Our target is a polymerase nucleotidyl transferase domain-containing protein, with this sequence: MERKNHIVLPKDKIAEFCKRHHIRKLSLFGSCLHGDFGPESDIDLLVEFEPEHIPGLITLSGMEIELSEIIGRNVDLRTPEDLSRYFRKEVVESAEVQYVQ

Our starting design is a minibinder of 92 residues: SNYPANAELLRENGNFRIYYYIRDGRITAIVVLKPEKAGFVIRLFNKMAKHAGKRPVIRREGDELEISLVFPSLKYKHEAPDLANIVEAYVQ

Modelled complex:
């Protein structure tokens, strides 16, 4: 099946956001990498933080809003620990890297 | 107002007031502000609600909105200052 998503994220703004928030790696995953992604679909991002800077729920939610404004689409952030242990490795390995330190 | 008299005021300015209170092992956060300033808070509380498994409650009180969310455990008490800082940064 041919992948038809053309999500292009603003590279410089993403990198600045990641540096400010101590993000080690940020990757696309989920429906934006599959054929069921549409114009109203959320953007699923896999986020890995520096170990010393793991945010709490409230701060993470604020990051989702800030990043949604940067991208122009609703963003859901997930950490690898949020993923099912049965699929975690496959999801992490297949995610499309957008930023890495 | 629907919150108890002993609710703690976290932050206020000319744009909003933020309270929290503890009841039955849970924490409720409340932001009170005019509807035209409420957009960010509604989005923030909906994001927090998706992660916490609760729905925010929006109540009209005169010309203001009271936007509240019940957090599922007391562990979120130490994040209350972060909530106040985030709301203050985005509400103008």
């Amino acid at each position: 099946m041919e992948r038809k998503n053309h999500i292009v994220l603003p590279k410089d703004k993403i990198a600045e956001f990641c540096k400010r928030h101590h993000i080690r790696k940020l990757s696309l995953f989920g429906s934006c990498l599959h054929g069921d992604f549409g114009p109203e679909s959320d953007i699923d991002l896999l986020v890995e933080f520096e170990p010393e800077h793991i945010p709490g729920l409230i701060t993470l939610s604020g990051m989702e809003i800030e990043l949604s404004e940067i991208i122009g689409r609703n963003v859901d952030l997930r950490t690898p620990e949020d993923l099912s242990r049965y699929f975690r490795k496959e999801v992490v390995e297949s995610a499309e890297v957008q930023y890495v330190q | 107002s629907n919150y108890p008299a002993n609710a703690e005021l976290l932050r206020e300015n000319g744009n909003f007031r933020i309270y929290y209170y503890i009841r039955d092992g849970r924490i409720t956060a409340i932001v009170v502000l005019k509807p035209e300033k409420a957009g960010f808070v509604i989005r923030l509380f909906n994001k927090m609600a998706k992660h916490a498994g609760k729905r925010p409650v929006i109540r009209r009180e005169g010309d203001e909105l009271e936007i509240s969310l019940v957090f599922p455990s007391l562990k979120y008490k130490h994040e209350a200052p972060d909530l106040a800082n985030i709301v203050e940064a985005y509400v103008q």

The site centres on a target helix that exposes the hydrophobic side chains of Leu57, Ile58 and Ile65, with Ser61 among them and the acidic Glu64, Glu69 and Asp76 nearby. The binder meets it with two helices and a strand. All the structures and binding effects I describe are computed, and none is measured. We compare each variant with the reference, the best design so far, beginning with the starting design.

Take Glu79→Ile, in the binder's second helix. The glutamate rests against target Gly56, Leu57 and Ile58, and hydrogen-bonds to the backbone of the latter two. With the edit, predicted binding deteriorates versus the reference. Isoleucine keeps only the contact with Ile58. Its side chain cannot accept hydrogen bonds from the start of the target helix, which probably explains the loss.

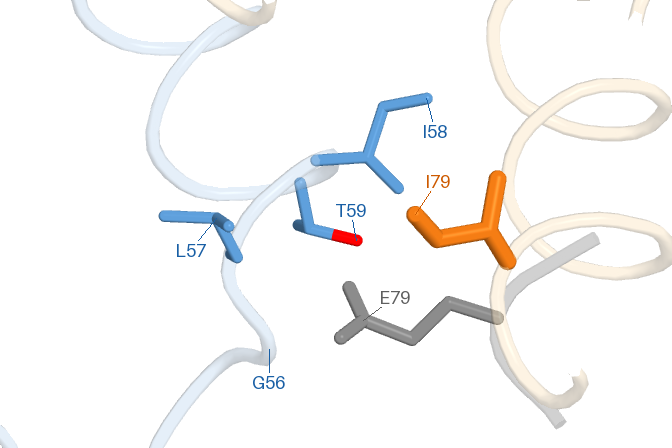
Glu79→Ile, with the old side chain in gray, the new one in orange, and target Gly56, Leu57, Ile58 and Thr59 in blue. Throughout, dashed lines are the polar contacts of just the one model drawn; the text goes by what most predictions agree on, which may be fewer bonds.

Further along that binder helix comes Tyr90→Arg. The tyrosine only grazes target Glu66 and Glu69. Here the prediction is that binding is sharply up. Arginine forms a salt bridge with Glu69, although the gain could also come from removing an aromatic ring poorly suited to this acidic edge. We carry Arg90 forward in the new reference.

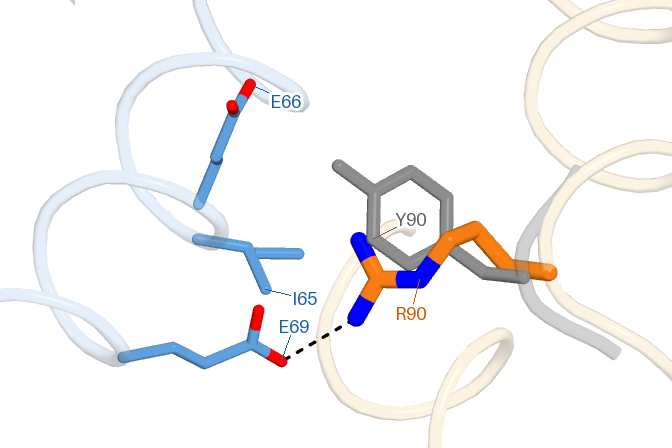
Tyr90→Arg beside target Ile65, Glu66 and Glu69.

Now Leu44→Trp, in the binder's first helix, where leucine lies against target Ser61 and Ile65. This variant's affinity is estimated to be far lower than that of the reference. Tryptophan touches target Ile58, Ser61 and Gly62 and hydrogen-bonds to the Ile58 backbone, but it leaves Ile65, and binder Lys47, Met48 and His51 all lose contacts. The large ring seems to unsettle its neighbours.

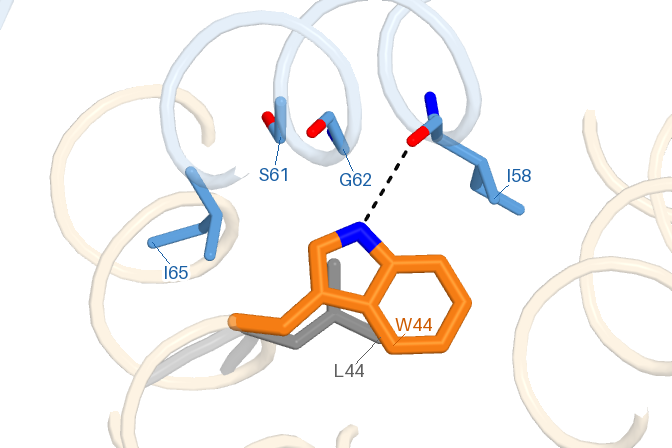
Leu44→Trp beside target Ile58, Ser61, Gly62 and Ile65.

Glu79→His replaces the binder glutamate that bonds to the backbone of target Leu57 and Ile58. The modelled interface is plausibly less stable afterwards. Histidine only brushes Ile58, and the backbone hydrogen bonds are gone. Being polar is apparently not enough without the reach and geometry of the carboxylate.

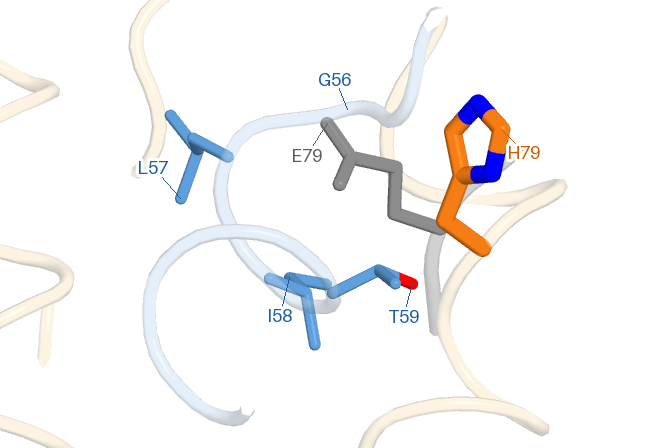
Glu79→His with target Gly56, Leu57, Ile58 and Thr59.

Leu44→Arg puts a charge where the binder's leucine meets target Ser61 and Ile65. Computed binding deteriorates severely versus the reference. The binder cannot be placed on the target with confidence, so I have no new contacts to describe. One possible cause is the cost of burying a long, charged side chain between helices.

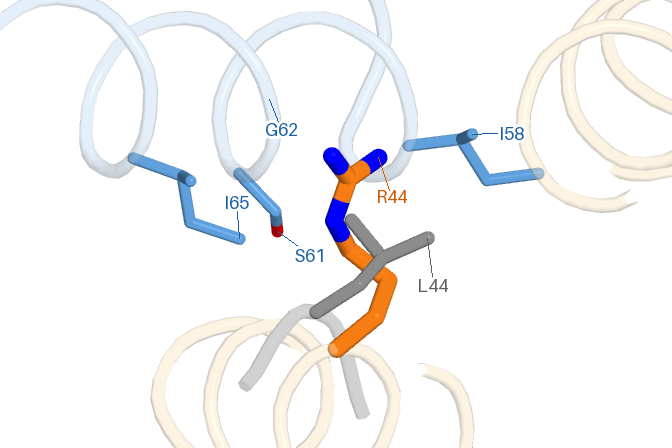
Leu44→Arg with target Ile58, Ser61, Gly62 and Ile65.

One turn along the binder helix is Lys47→Tyr. The lysine lies across target Ser61, Glu64 and Ile65, hydrogen-bonds to Asn74 and the Val75 backbone, and forms a salt bridge with Asp76. The computed call is that binding is far down. Again, no reliable arrangement of the complex emerges. A rigid ring may not fit where the lysine runs, but there are no contacts to confirm that.

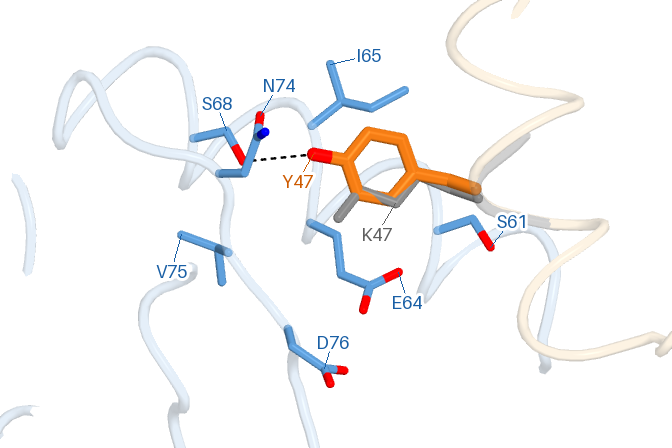
Lys47→Tyr among target Ser61, Glu64, Ile65, Ser68, Asn74, Val75 and Asp76.

Leu44→Val shortens the binder side chain facing target Ser61 and Ile65 while keeping it aliphatic. Affinity is estimated to be lower than that of the reference. Valine still touches Ile65 but no longer reaches Ser61, and binder Met48 loses a backbone hydrogen bond with that serine. Valine probably underfills the space.

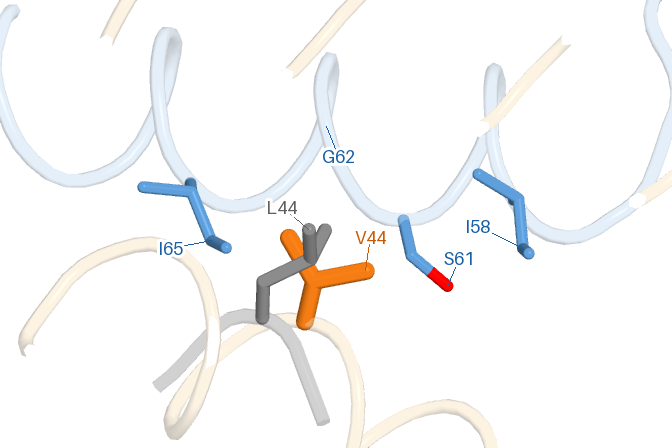
Leu44→Val near target Ile58, Ser61, Gly62 and Ile65.

Consider His51→Tyr, also in the binder's first helix. Histidine sits against target Leu57 and Glu64 and hydrogen-bonds to the glutamate. After this edit, the predicted interface is plausibly less stable. Tyrosine keeps Leu57 but loses Glu64, and binder Lys47 switches its salt bridge from target Asp76 to Glu64. I infer that the longer ring cannot put its polar group where histidine does.

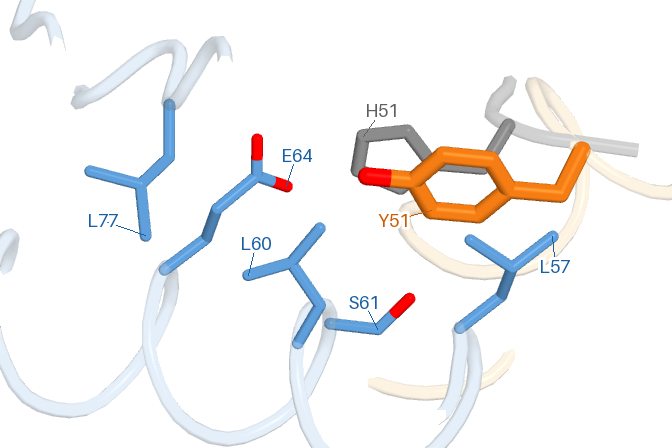
His51→Tyr beside target Leu57, Leu60, Ser61, Glu64 and Leu77.

Earlier in that helix, Phe40→His changes a binder ring that rests on target Ile65. Binding is predicted to deteriorate versus the reference. Histidine makes only a glancing contact with target Glu69, and binder Leu44 also comes off Ile65. New contacts appear along the binder's second helix, but they seem not to repay the lost hydrophobic cover.

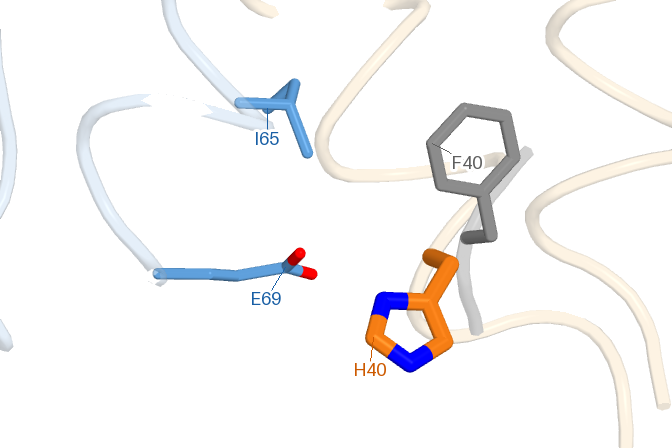
Phe40→His beside target Ile65 and Glu69.

Next is Ala52→Leu, in the binder's first helix, where alanine hardly reaches target Leu57. The call for this edit is that predicted binding is up. Leucine settles against Leu57, and binder Glu79 gains packing there too, although binder Met48 loses its backbone hydrogen bond with target Ser61. Fuller burial of Leu57 is the likely benefit. The reference now carries both Leu52 and Arg90.

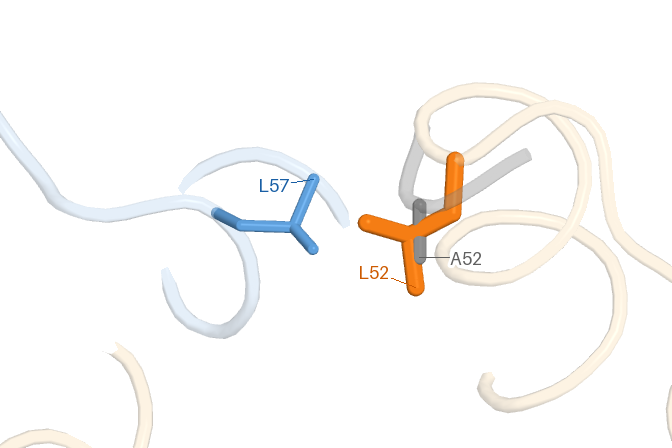
Ala52→Leu beside target Leu57.

Arg90→Asn puts a small, neutral side chain where the binder's arginine pairs with target Glu69. This variant's affinity is estimated to be close to that of the reference. Asparagine makes no lasting contact with the target, so the salt bridge appears dispensable, and the earlier gain may owe more to removing tyrosine. The reference keeps arginine.

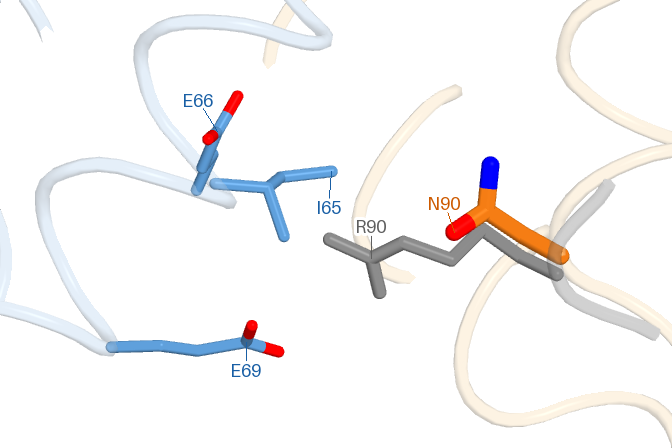
Arg90→Asn with target Ile65, Glu66 and Glu69.

Arg43→Ala trims a residue in the binder's first helix that leans on target Ile65 and also forms a salt bridge with Glu69. The modelled interface is plausibly as stable as before. Alanine just skims Ile65, and the bridge is gone. Perhaps binder Phe40 and Leu44 already cover Ile65 well enough. Arg43 stays in the reference.

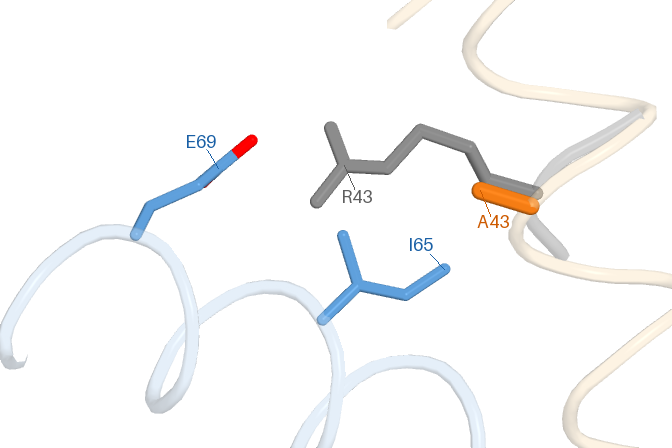
Arg43→Ala with target Ile65 and Glu69.

With Glu79→Leu we return to the binder residue that touches target Gly56, Leu57 and Ile58 and bonds to the backbone there. Expected binding deteriorates versus the reference. Leucine contacts only Ile58, while binder Phe71 and Ile86 lose hold of it, and binder Lys50 comes near the like charge of target Arg78. Isoleucine, histidine and leucine all forfeit the backbone hydrogen bonds, which makes that the likeliest shared cause.

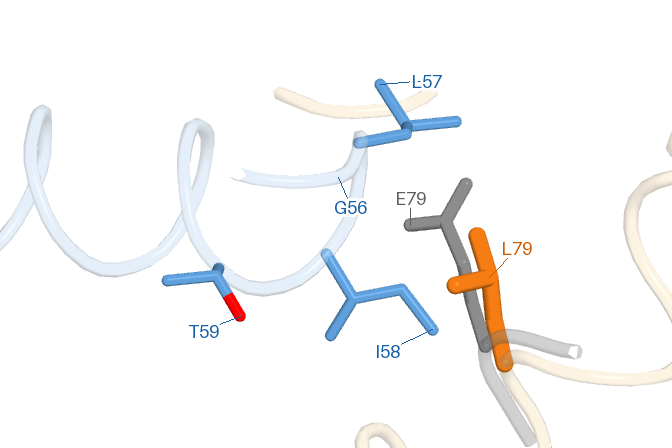
Glu79→Leu near target Gly56, Leu57, Ile58 and Thr59.

Lys47→Ile replaces the binder lysine that crosses target Ser61, Glu64 and Ile65 to make polar links with Asn74, Val75 and Asp76. Here the prediction is that binding is flat. Isoleucine keeps the packing and drops those links. Meanwhile, binder Arg43 trades target Glu69 for a hydrogen bond to Asn74, and binder Lys50 gains a salt bridge with target Glu64. Aliphatic packing may be what matters here, or the neighbours may compensate. We keep the lysine.

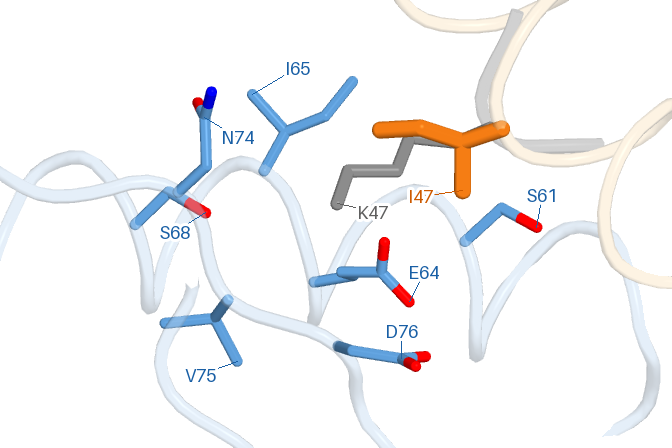
Lys47→Ile among target Ser61, Glu64, Ile65, Ser68, Asn74, Val75 and Asp76.

Arg90→Tyr exchanges the arginine paired with target Glu69 for the starting residue, now with binder Leu52 present. Estimated affinity is lower than that of the reference. Tyrosine again makes only faint contact with target Glu66 and Glu69. Since asparagine also lacks the salt bridge and is tolerated, the bulky ring itself looks like the liability, though the contacts do not show why.

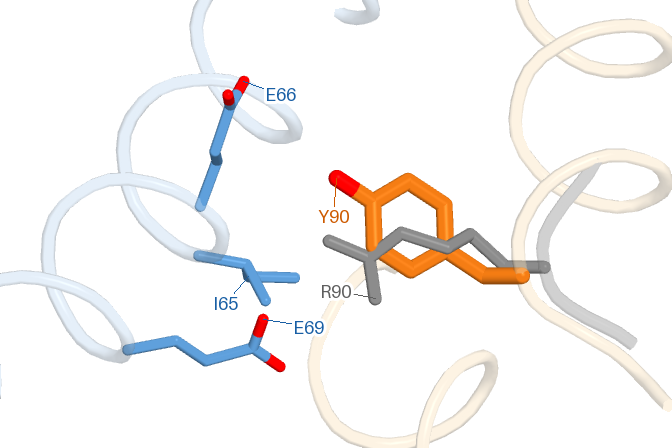
Arg90→Tyr near target Ile65, Glu66 and Glu69.

His51→Phe places a nonpolar ring where the binder's histidine touches target Leu57 and hydrogen-bonds to Glu64. The computed interface is plausibly far less stable. Phenylalanine retains Leu57 alone, binder Lys47 again shifts its salt bridge from target Asp76 to Glu64, and binder Phe71 comes away from Leu57. As with tyrosine, losing the hydrogen bond to Glu64 probably matters, and a wholly nonpolar ring may suit that acid even less.

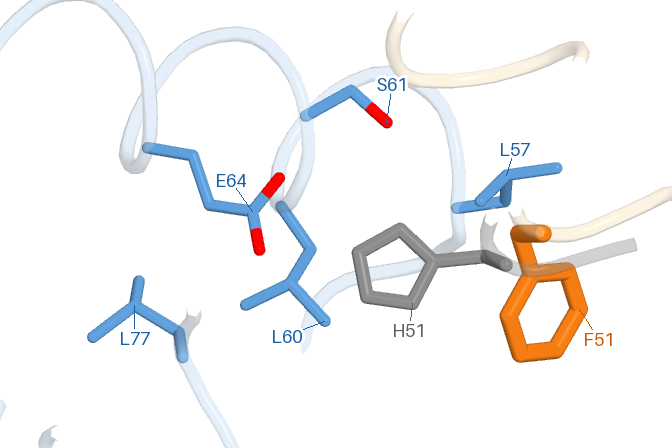
His51→Phe with target Leu57, Leu60, Ser61, Glu64 and Leu77.

Leu44→Arg comes up again, this time in the binder carrying Leu52, with the old leucine still against target Ser61 and Ile65. Predicted binding deteriorates steeply versus the reference. Arginine touches target Ile58 and Ser61 and hydrogen-bonds to the Ile58 backbone, but both it and binder Phe40 are off Ile65. As with tryptophan, a new hydrogen bond seems a poor trade for leucine's fit.

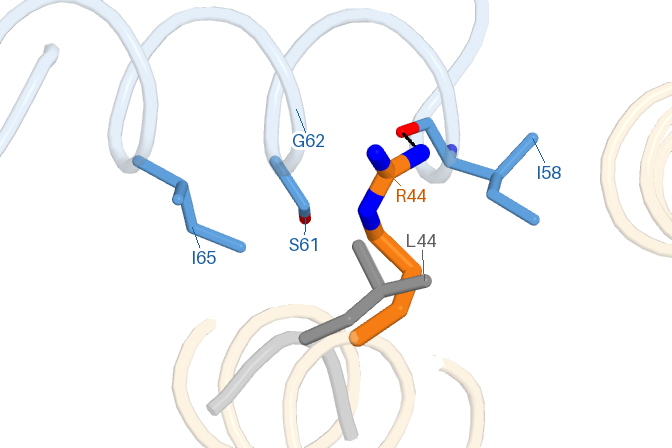
Leu44→Arg near target Ile58, Ser61, Gly62 and Ile65.

The best design overall therefore carries Ala52→Leu and Tyr90→Arg. It is predicted to bind far better than the start, and its interface is modelled with confidence.

Here is its sequence: SNYPANAELLRENGNFRIYYYIRDGRITAIVVLKPEKAGFVIRLFNKMAKHLGKRPVIRREGDELEISLVFPSLKYKHEAPDLANIVEARVQ

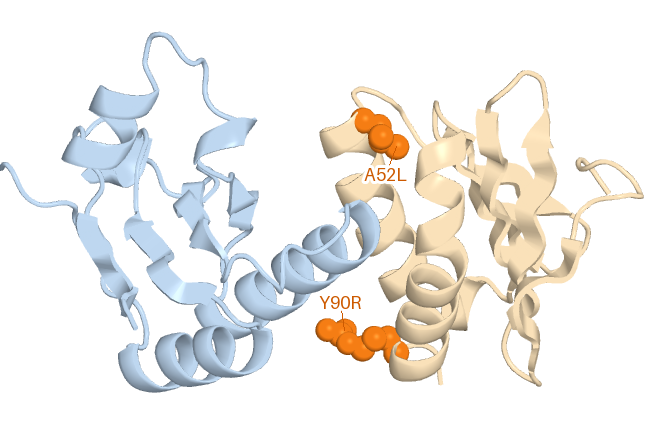
The whole final complex, with the target in pale blue, the binder in pale orange, and the changed side chains, Leu52 and Arg90, as orange spheres.

So what does this target want from a binder? The predictions favor well-fitted hydrophobic cover along its helix. Binder Phe40 and Leu44 cover target Ile65, and position 44 is particular: valine seems too small, tryptophan too large, and arginine too long and polar. Leucine at binder position 52 adds cover for target Leu57. Binder Met48, Phe71, Tyr76, Leu83 and Ile86 complete the packing around Leu57 and Ile58, though no variant tests them.

The predictions also favor precisely placed hydrogen bonds, between binder Glu79 and the backbone at the start of the target helix, and between binder His51 and target Glu64. The charges at binder positions 43, 47 and 90 look more negotiable, at least when removed one at a time, and either lysine or isoleucine serves at 47. What the predictions tell us to avoid in the binder is tyrosine at 47 or 90, a polar ring at 40, a larger ring at 51, and any side chain at 79 that gives up its hold on the target backbone.